# Side-chain replacements in a minibinder against a DUF2185 domain-containing protein

The target is a DUF2185 domain-containing protein from *Actinokineospora alba*, with the sequence: MGAMKSKPKPSRKVYTTKPVVEGERVVWVCHDEDGDWQFFGETYVCEDDGRIIHLGHLLDQDESLRQVLHMPIGFAATRNDETSGWDIAPYEEDDDDEED

The starting design is a helical minibinder of 76 residues: SALEKVKKEVEKMSEEELKQFQRNLTVLIAMIENGDDENAKRMFKTKGSLYYIVVEDLSLDEKKEIFKVVNEKLEQ

Predicted structure:
Amino acid sequence: MGAMKSKPKPSRKVYTTKPVVEGERVVWVCHDEDGDWQFFGETYVCEDDGRIIHLGHLLDQDESLRQVLHMPIGFAATRNDETSGWDIAPYEEDDDDEED
Amino acid sequence: SALEKVKKEVEKMSEEELKQFQRNLTVLIAMIENGDDENAKRMFKTKGSLYYIVVEDLSLDEKKEIFKVVNEKLEQ
């Protein structure tokens, strides 16, 4: 009996950016509250640079991304541009219910 | 207007808040352009009252305008 399915398959569609698709190194990964995966590089992007692609494409570019695919929902991973180590922590959502 | 309300809130954001807002807008716009408007609305309405305004009260062009404002601040 395997663990509950916590790792996305290579066929899974994920969110990323045009620079990452074109080869920029991923430095921020999120397993968001809806169960979706997001992959961002360091470069700020333009408003039309969001991409939806298969995870396998990113893994073909950078196998080290496999190291973070075990993250539970609500976690994000960051890494420095010079290291393969990931810093995994819960990520905060913006919450401003008390304003107004 | 809703657009002006969002611009005022962006002016208050720290660099860290701007980066996260930009990431959220990137996903939001990608979802809308992929035809996932209803899922985008459901997903982003729970992120807070600012995101509620962004998804319910701004057109796609206005969402993109906010994106540009965020980029200008991050590039300062």
């Amino acid at each position: 009996m395997g663990a509950m399915k916590s790792k996305p398959k290579p066929s899974r569609k994920v969110y990323t950016t045009k620079p990452v698709v074109e080869g920029e190194r991923v430095v921020w990964v999120c397993h968001d509250e809806d169960g979706d995966w997001q992959f961002f590089g360091e470069t700020y992007v333009c408003e039309d640079d969001g991409r939806i692609i298969h995870l396998g494409h990113l893994l073909d570019q950078d196998e080290s991304l496999r190291q973070v695919l075990h993250m539970p929902i609500g976690f994000a991973a960051t890494r420095n541009d010079e290291t393969s180590g990931w810093d995994i922590a819960p990520y905060e959502e913006d919450d401003d219910d008390e304003e107004d | 207007s809703a657009l002006e309300k969002v611009k005022k809130e962006v002016e208050k954001m720290s660099e860290e808040e701007l980066k996260q807002f930009q990431r959220n807008l990137t996903v939001l716009i990608a979802m809308i352009e992929n035809g996932d408007d209803e899922n985008a609305k459901r997903m982003f309405k729970t992120k807070g009252s600012l995101y509620y305004i962004v998804v319910e009260d701004l057109s796609l062009d206005e969402k993109k305008e906010i994106f540009k404002v965020v980029n200008e601040k991050l590039e300062q």

The site combines a patch of strand residues, including target Y15, W28, Q38, F40, G50 and I52, with an acidic border. Binder helix 2 lies across the patch, helix 3 faces target D34, and helix 5 follows the target loop from Y44 to D48. All structures and outcomes here are computed predictions, untested by experiment.

Each trial makes two replacements in the baseline, the best design up to that point. Residues belong to the binder unless marked as the target's.

## Helix 5 and its partner loop

Trial 1 combines R42H with F67Y and is predicted to impair binding. On helix 3, R42 forms a salt bridge with target D34, whereas the shorter, mostly neutral histidine makes no lasting contact. On helix 5, Y67 keeps the phenylalanine's packing against target V45, C46 and E47 and adds a hydrogen bond to the V45 backbone. N24 and K47 also gain hydrogen bonds to target Y91. The lost charge pair may outweigh these gains, or the added hydroxyl may be costly to remove from water.

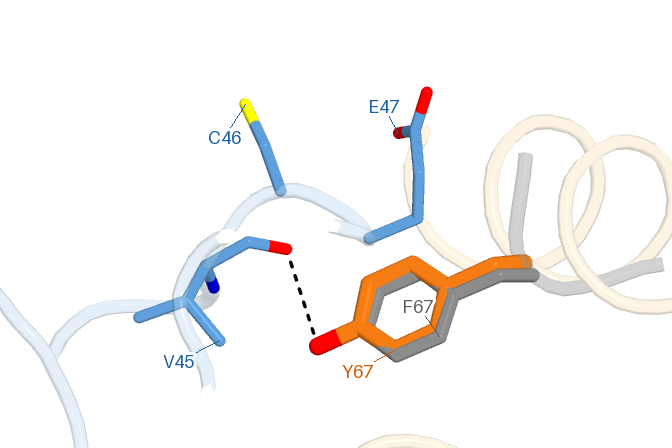
F67Y beside target V45, C46 and E47, with the old side chain in gray, the new one in orange and target residues in blue. Throughout, dashed lines are the polar contacts of just the one model drawn; the text follows the consensus of the predictions, so the two can differ.

Trial 2, A30N with K68A, scores far below the baseline. No reliable pose is predicted, so only the old contacts offer clues. A30, on helix 2, rests against target G50, where a glycine allows a close approach and asparagine may not fit. K68, on helix 5, packs against target E47 and pairs with its charge, which alanine cannot do. Either change could be responsible.

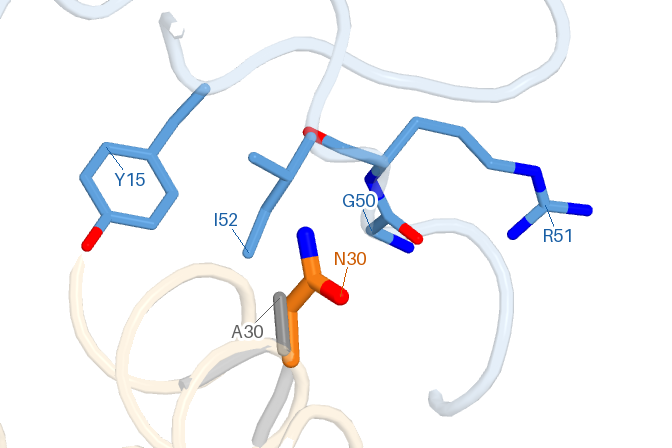
A30N, laid onto the earlier design's pose, near target Y15, G50, R51 and I52.

In trial 3, G48V and K68N together are expected to hurt binding. The loop residue G48 only grazes target D96, and valine makes no steady contact. N68 gives up the salt bridge and hardly reaches target E47. That loss may contribute, as may placing a stiff, branched residue where the loop has a flexible glycine.

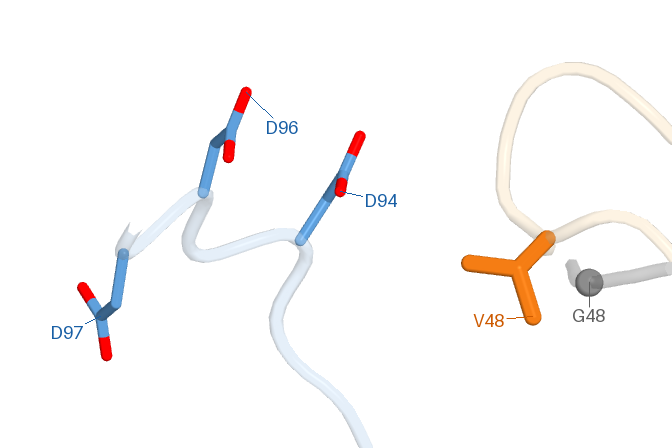
G48V near target D94, D96 and D97.

## The acidic border and the surroundings of target Y44

Trial 4 introduces M43H and S49D and scores level with the baseline. On helix 3, M43 packs against target D34, while histidine touches both target D32 and D34 and hydrogen-bonds to the latter. However, R42 loses its salt bridge, and on helix 4, D49 lacks the hydrogen bonds that serine makes to target D96. A polar side chain plausibly suits position 43, with its benefit offset by these losses.

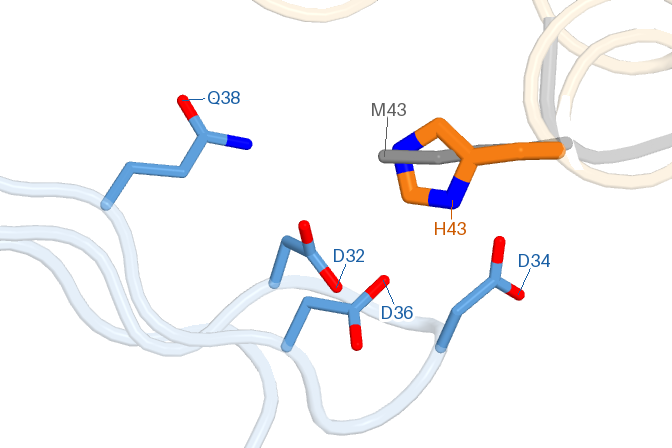
M43H among target D32, D34, D36 and Q38.

Trial 5 pairs Q20V with Q22M, both on helix 2, and is predicted to impair binding. Q20 brushes target W28, and valine has no consistent partner. Position 22 stays in marginal contact with target Y44 and V45 as either residue. Such small differences do not explain the outcome.

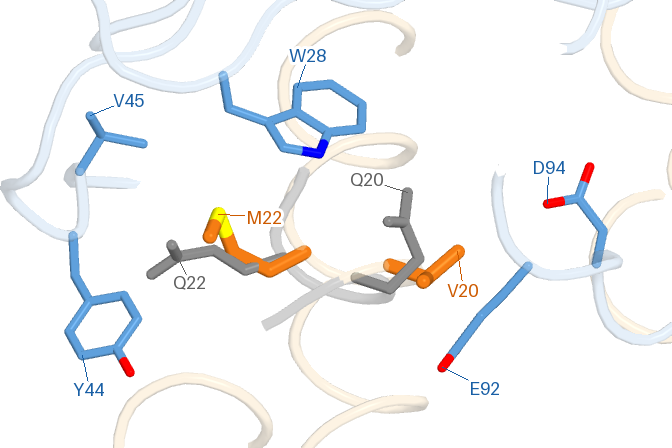
Q20V and Q22M with target W28, Y44, V45, E92 and D94.

Trial 6, M43K with F67L, is predicted to improve binding. Where methionine merely packs against target D34, K43 forms salt bridges with target D32, D34 and D36. A long, flexible, positive side chain is a natural match for clustered carboxylates. The smaller L67 retains only the packing against target E47, while R42 and K68 lose their salt bridges, so neither bridge appears indispensable. K43 is the likelier source of the gain, though it is not tested alone. Both replacements enter the baseline.

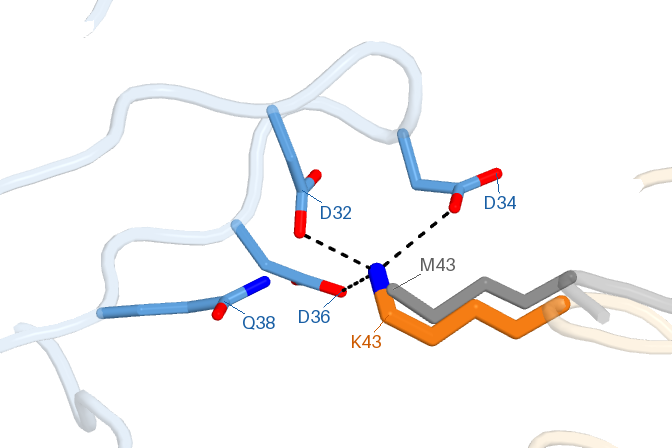
M43K among target D32, D34, D36 and Q38.

With K43N and K68Y, trial 7 scores far below this baseline and yields no dependable pose. Asparagine has neither the charge nor the reach that K43 brings to the three target aspartates. K68 by now only skims target E47, which points to position 43 as the greater loss, although a bulky tyrosine could add trouble of its own.

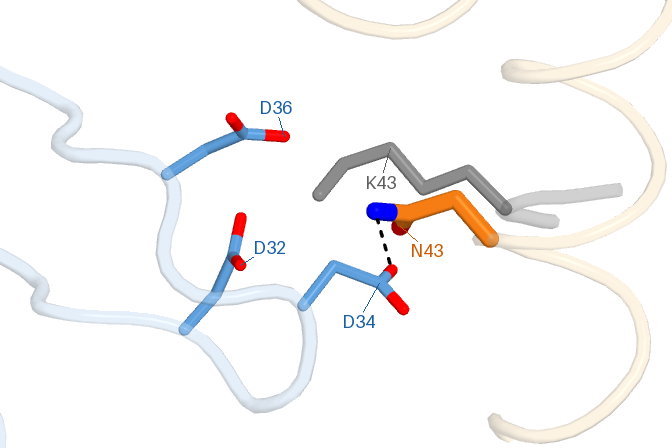
K43N facing target D32, D34 and D36.

Trial 8 makes N34D and N71V and scores above the baseline. On helix 2, position 34 packs against target I52 before and after. On helix 5, N71 has only glancing contact with target Y44, V45 and C46 in this baseline, whereas valine packs against Y44 and C46. K19 and Q22 also settle against target Y44, and L67 shifts from target E47 to C46. A compact nonpolar side chain may seat this loop better than an amide does. Both replacements are carried forward.

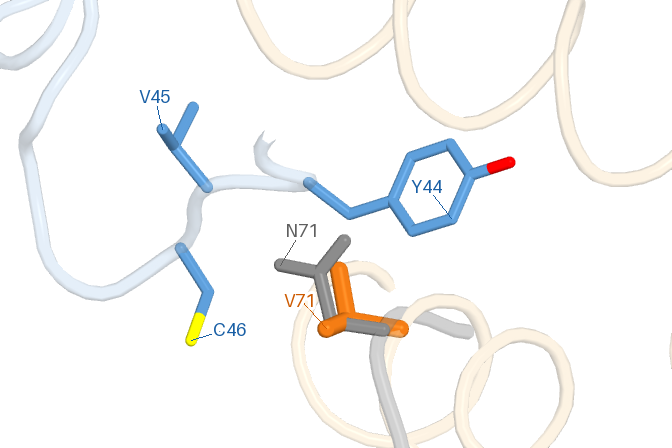
N71V against target Y44, V45 and C46.

## Charge and polarity around the strand patch

Trial 9, K19E with N39R, leaves predicted binding about the same. On helix 2, E19 preserves the lysine's packing against target Y44 and adds a hydrogen bond to it. On helix 3, N39 has no regular partner, while the longer arginine hydrogen-bonds to target Y15 and pairs with target D36. Exposed polar contacts compete with water, which may be why these bring no net gain.

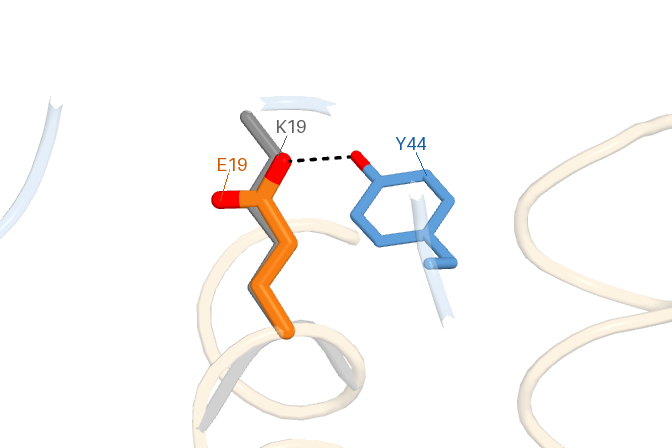
K19E beside target Y44.

Trial 10 combines E16N with N39R and again scores alongside the baseline. Position 16, on helix 2, makes no sustained contact as either residue, and R39 once more reaches target Y15 and D36. The same result with different companions suggests that arginine is tolerated here but adds little.

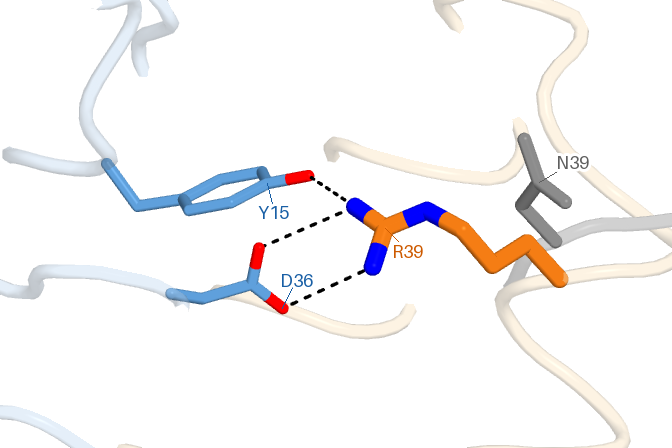
N39R with target Y15 and D36.

In trial 11, M31Q and K64M are expected to hurt binding severely, and the model finds no convincing pose. On helix 2, M31 lies against the ring of target Y15, a contact probably less suited to a polar amide. On helix 5, K64 forms a salt bridge with target D48, which uncharged methionine cannot maintain. The two costs cannot be separated.

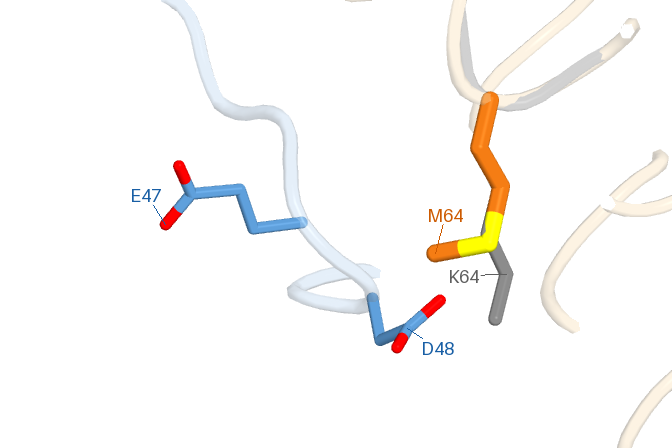
K64M, laid onto the earlier design's pose, near target E47 and D48.

Trial 12 brings Q20A and E33K to helix 2, with essentially no predicted change in binding. In this baseline, Q20 packs against target Y91 and hydrogen-bonds to it, and alanine loses both contacts. E33 sits near the like charge of target D48, and lysine turns that repulsion into a salt bridge. The effects may cancel, or both may be small.

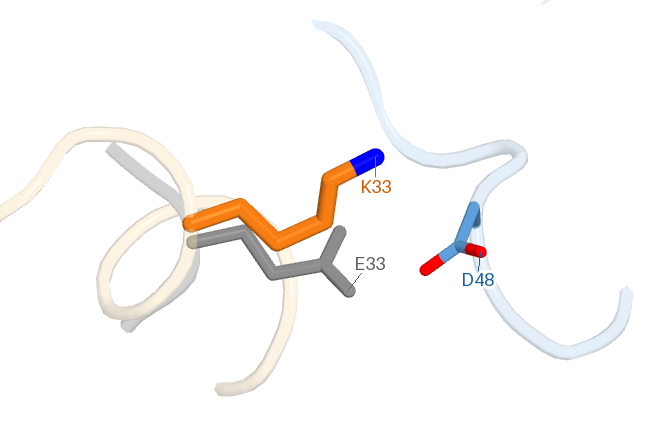
E33K beside target D48.

## Helix 2 and the neighbouring helices

Trial 13, M31L with K43L, falls far below the baseline, with no trustworthy pose. Leucine keeps position 31 nonpolar, but its branched shape may fit target Y15 less well than flexible methionine. At position 43 it removes the positive charge facing target D32, D34 and D36, probably a substantial loss.

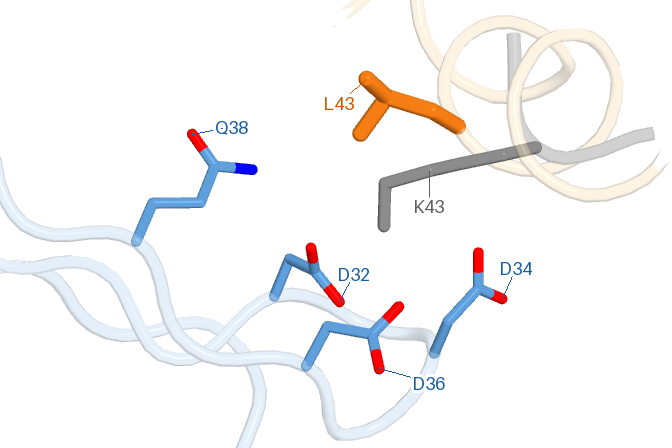
K43L near target D32, D34, D36 and Q38.

Trial 14 joins D34S to K43L and is predicted to impair binding greatly. The binder's D34 packs against target I52, which the smaller serine scarcely reaches. L43 loses all the lysine's salt bridges and keeps only a faint contact with target D34. Every trial that removes K43 has fared badly, supporting an important role for its charge, although another replacement always accompanies the loss.

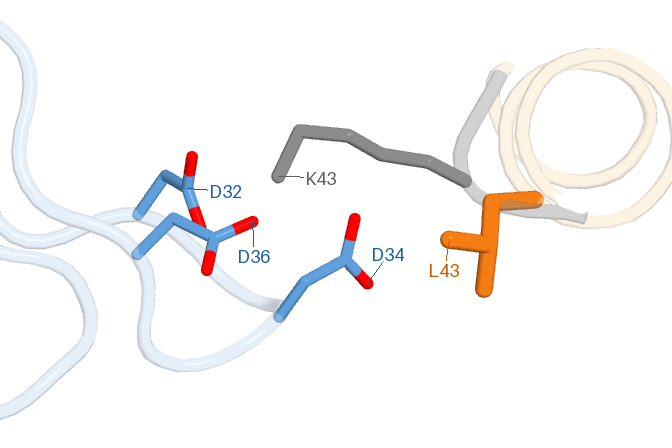
K43L facing target D32, D34 and D36.

R23Y and E33D, both on helix 2, put trial 15 far below the baseline. Tyrosine packs against target W28 and F40 as arginine does, and aspartate remains close to the like charge of target D48. The contacts alone therefore do not account for the drop. One possibility is that arginine's positive charge favors both the aromatic rings and the acidic surroundings.

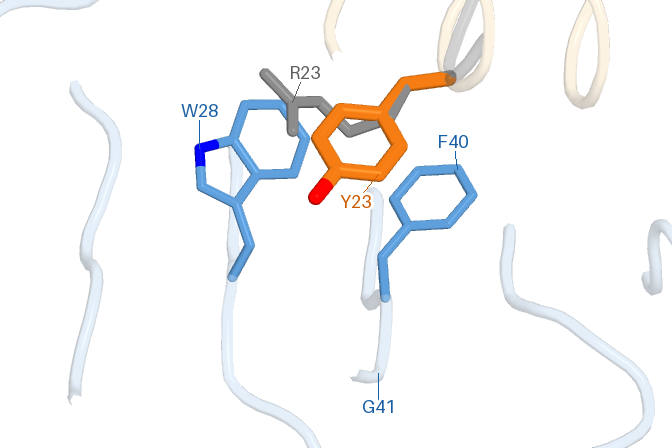
R23Y against target W28, F40 and G41.

Trial 16 places Q20Y and T26L on helix 2 and is expected to hurt binding considerably. Y20 still packs against target Y91 but lacks the glutamine's hydrogen bond. L26 keeps the threonine's contacts with target F40 and V45 and extends to target G50, while Q22 loses target Y44 and V27 loses target F40. The added bulk may prop the helix away from the surface.

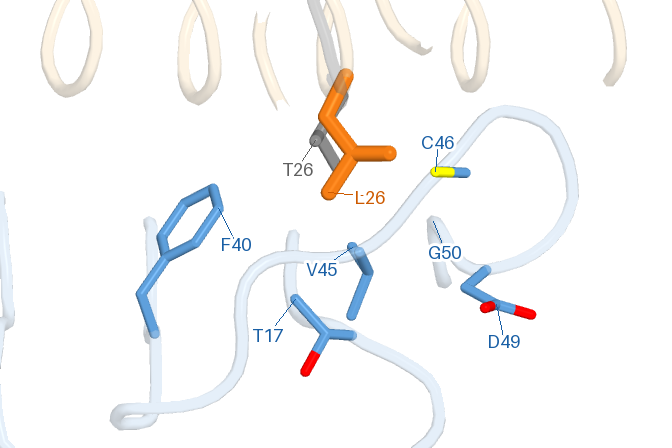
T26L among target T17, F40, V45, C46, D49 and G50.

Trial 17, R23Y with L74Y, scores far below the baseline. The binder adopts a different pose, in which neither tyrosine holds a contact with the target. The packing of R23 against target W28 and F40 is gone, as is that of L74, on helix 5, against target Y44. R23Y is common to this trial and trial 15, making it the main suspect, though L74Y may help displace the binder.

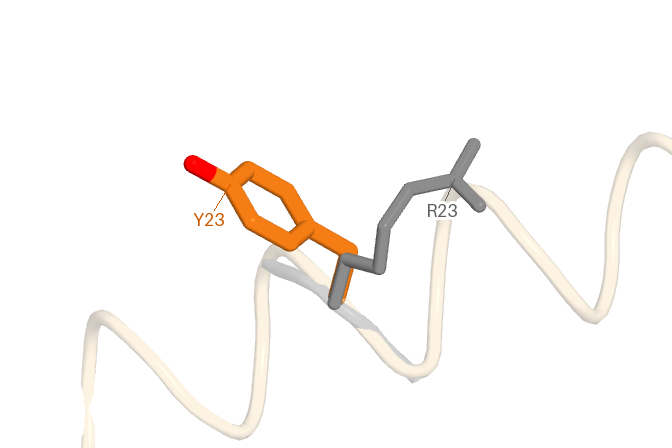
R23Y, with the old binder laid onto the new pose and no target residue close enough to be drawn.

Trial 18, Q20E with D34N, scores about even with the baseline. E20 gives up the glutamine's contacts with target Y91 and just grazes target E93. N34 packs against target I52 as the aspartate does. Since restoring asparagine has no evident cost, N71V probably supplies the gain in trial 8, unless Q20E masks an effect here.

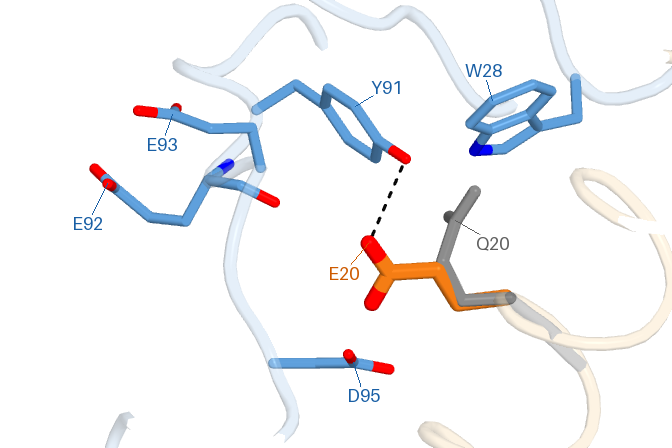
Q20E near target W28, Y91, E92, E93 and D95.

## What the target asks of a binder

The best design overall comes from trial 8 and carries N34D, M43K, F67L and N71V. It scores far above the starting design, and its interface is predicted with confidence.

Its sequence is: SALEKVKKEVEKMSEEELKQFQRNLTVLIAMIEDGDDENAKRKFKTKGSLYYIVVEDLSLDEKKEILKVVVEKLEQ

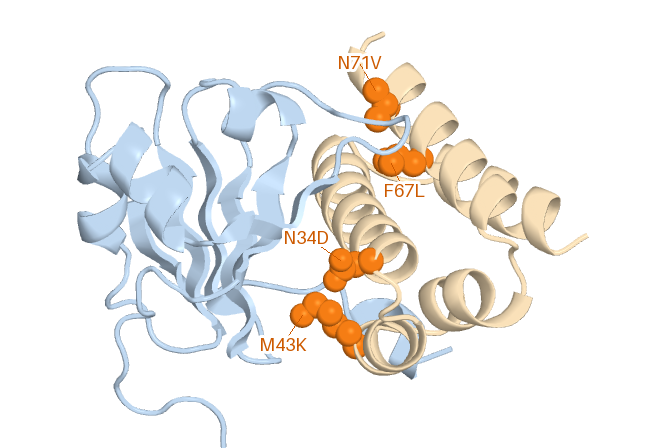
The whole final complex, with the target in pale blue, the binder in pale orange and the side chains that differ from the start as orange spheres.

Because the replacements come in pairs, preferences at single positions remain inferences. The predictions favor a closely fitted helix 2, with arginine at 23 against target W28 and F40, compact T26 and V27 over target F40, a small residue at 30 against target G50, and methionine at 31 on target Y15. Either aspartate or asparagine serves at 34, beside target I52.

Around this core, they favor a long, positive side chain at 43, where lysine engages target D32, D34 and D36. K64 and K47 add salt bridges to target D48 and E93. Moderately sized nonpolar residues, L67, V71 and L74, cover target C46 and Y44.

Positions 16, 19 and 39 accept the replacements tried without predicted gain, as do alanine or glutamate at 20 and lysine at 33. The changes to avoid, on this evidence, are removing the charge at 43, placing tyrosine at 23 and, less certainly, enlarging 26 or 30 or replacing M31 or K64. Extra polar contacts at the rim do not by themselves improve predicted binding.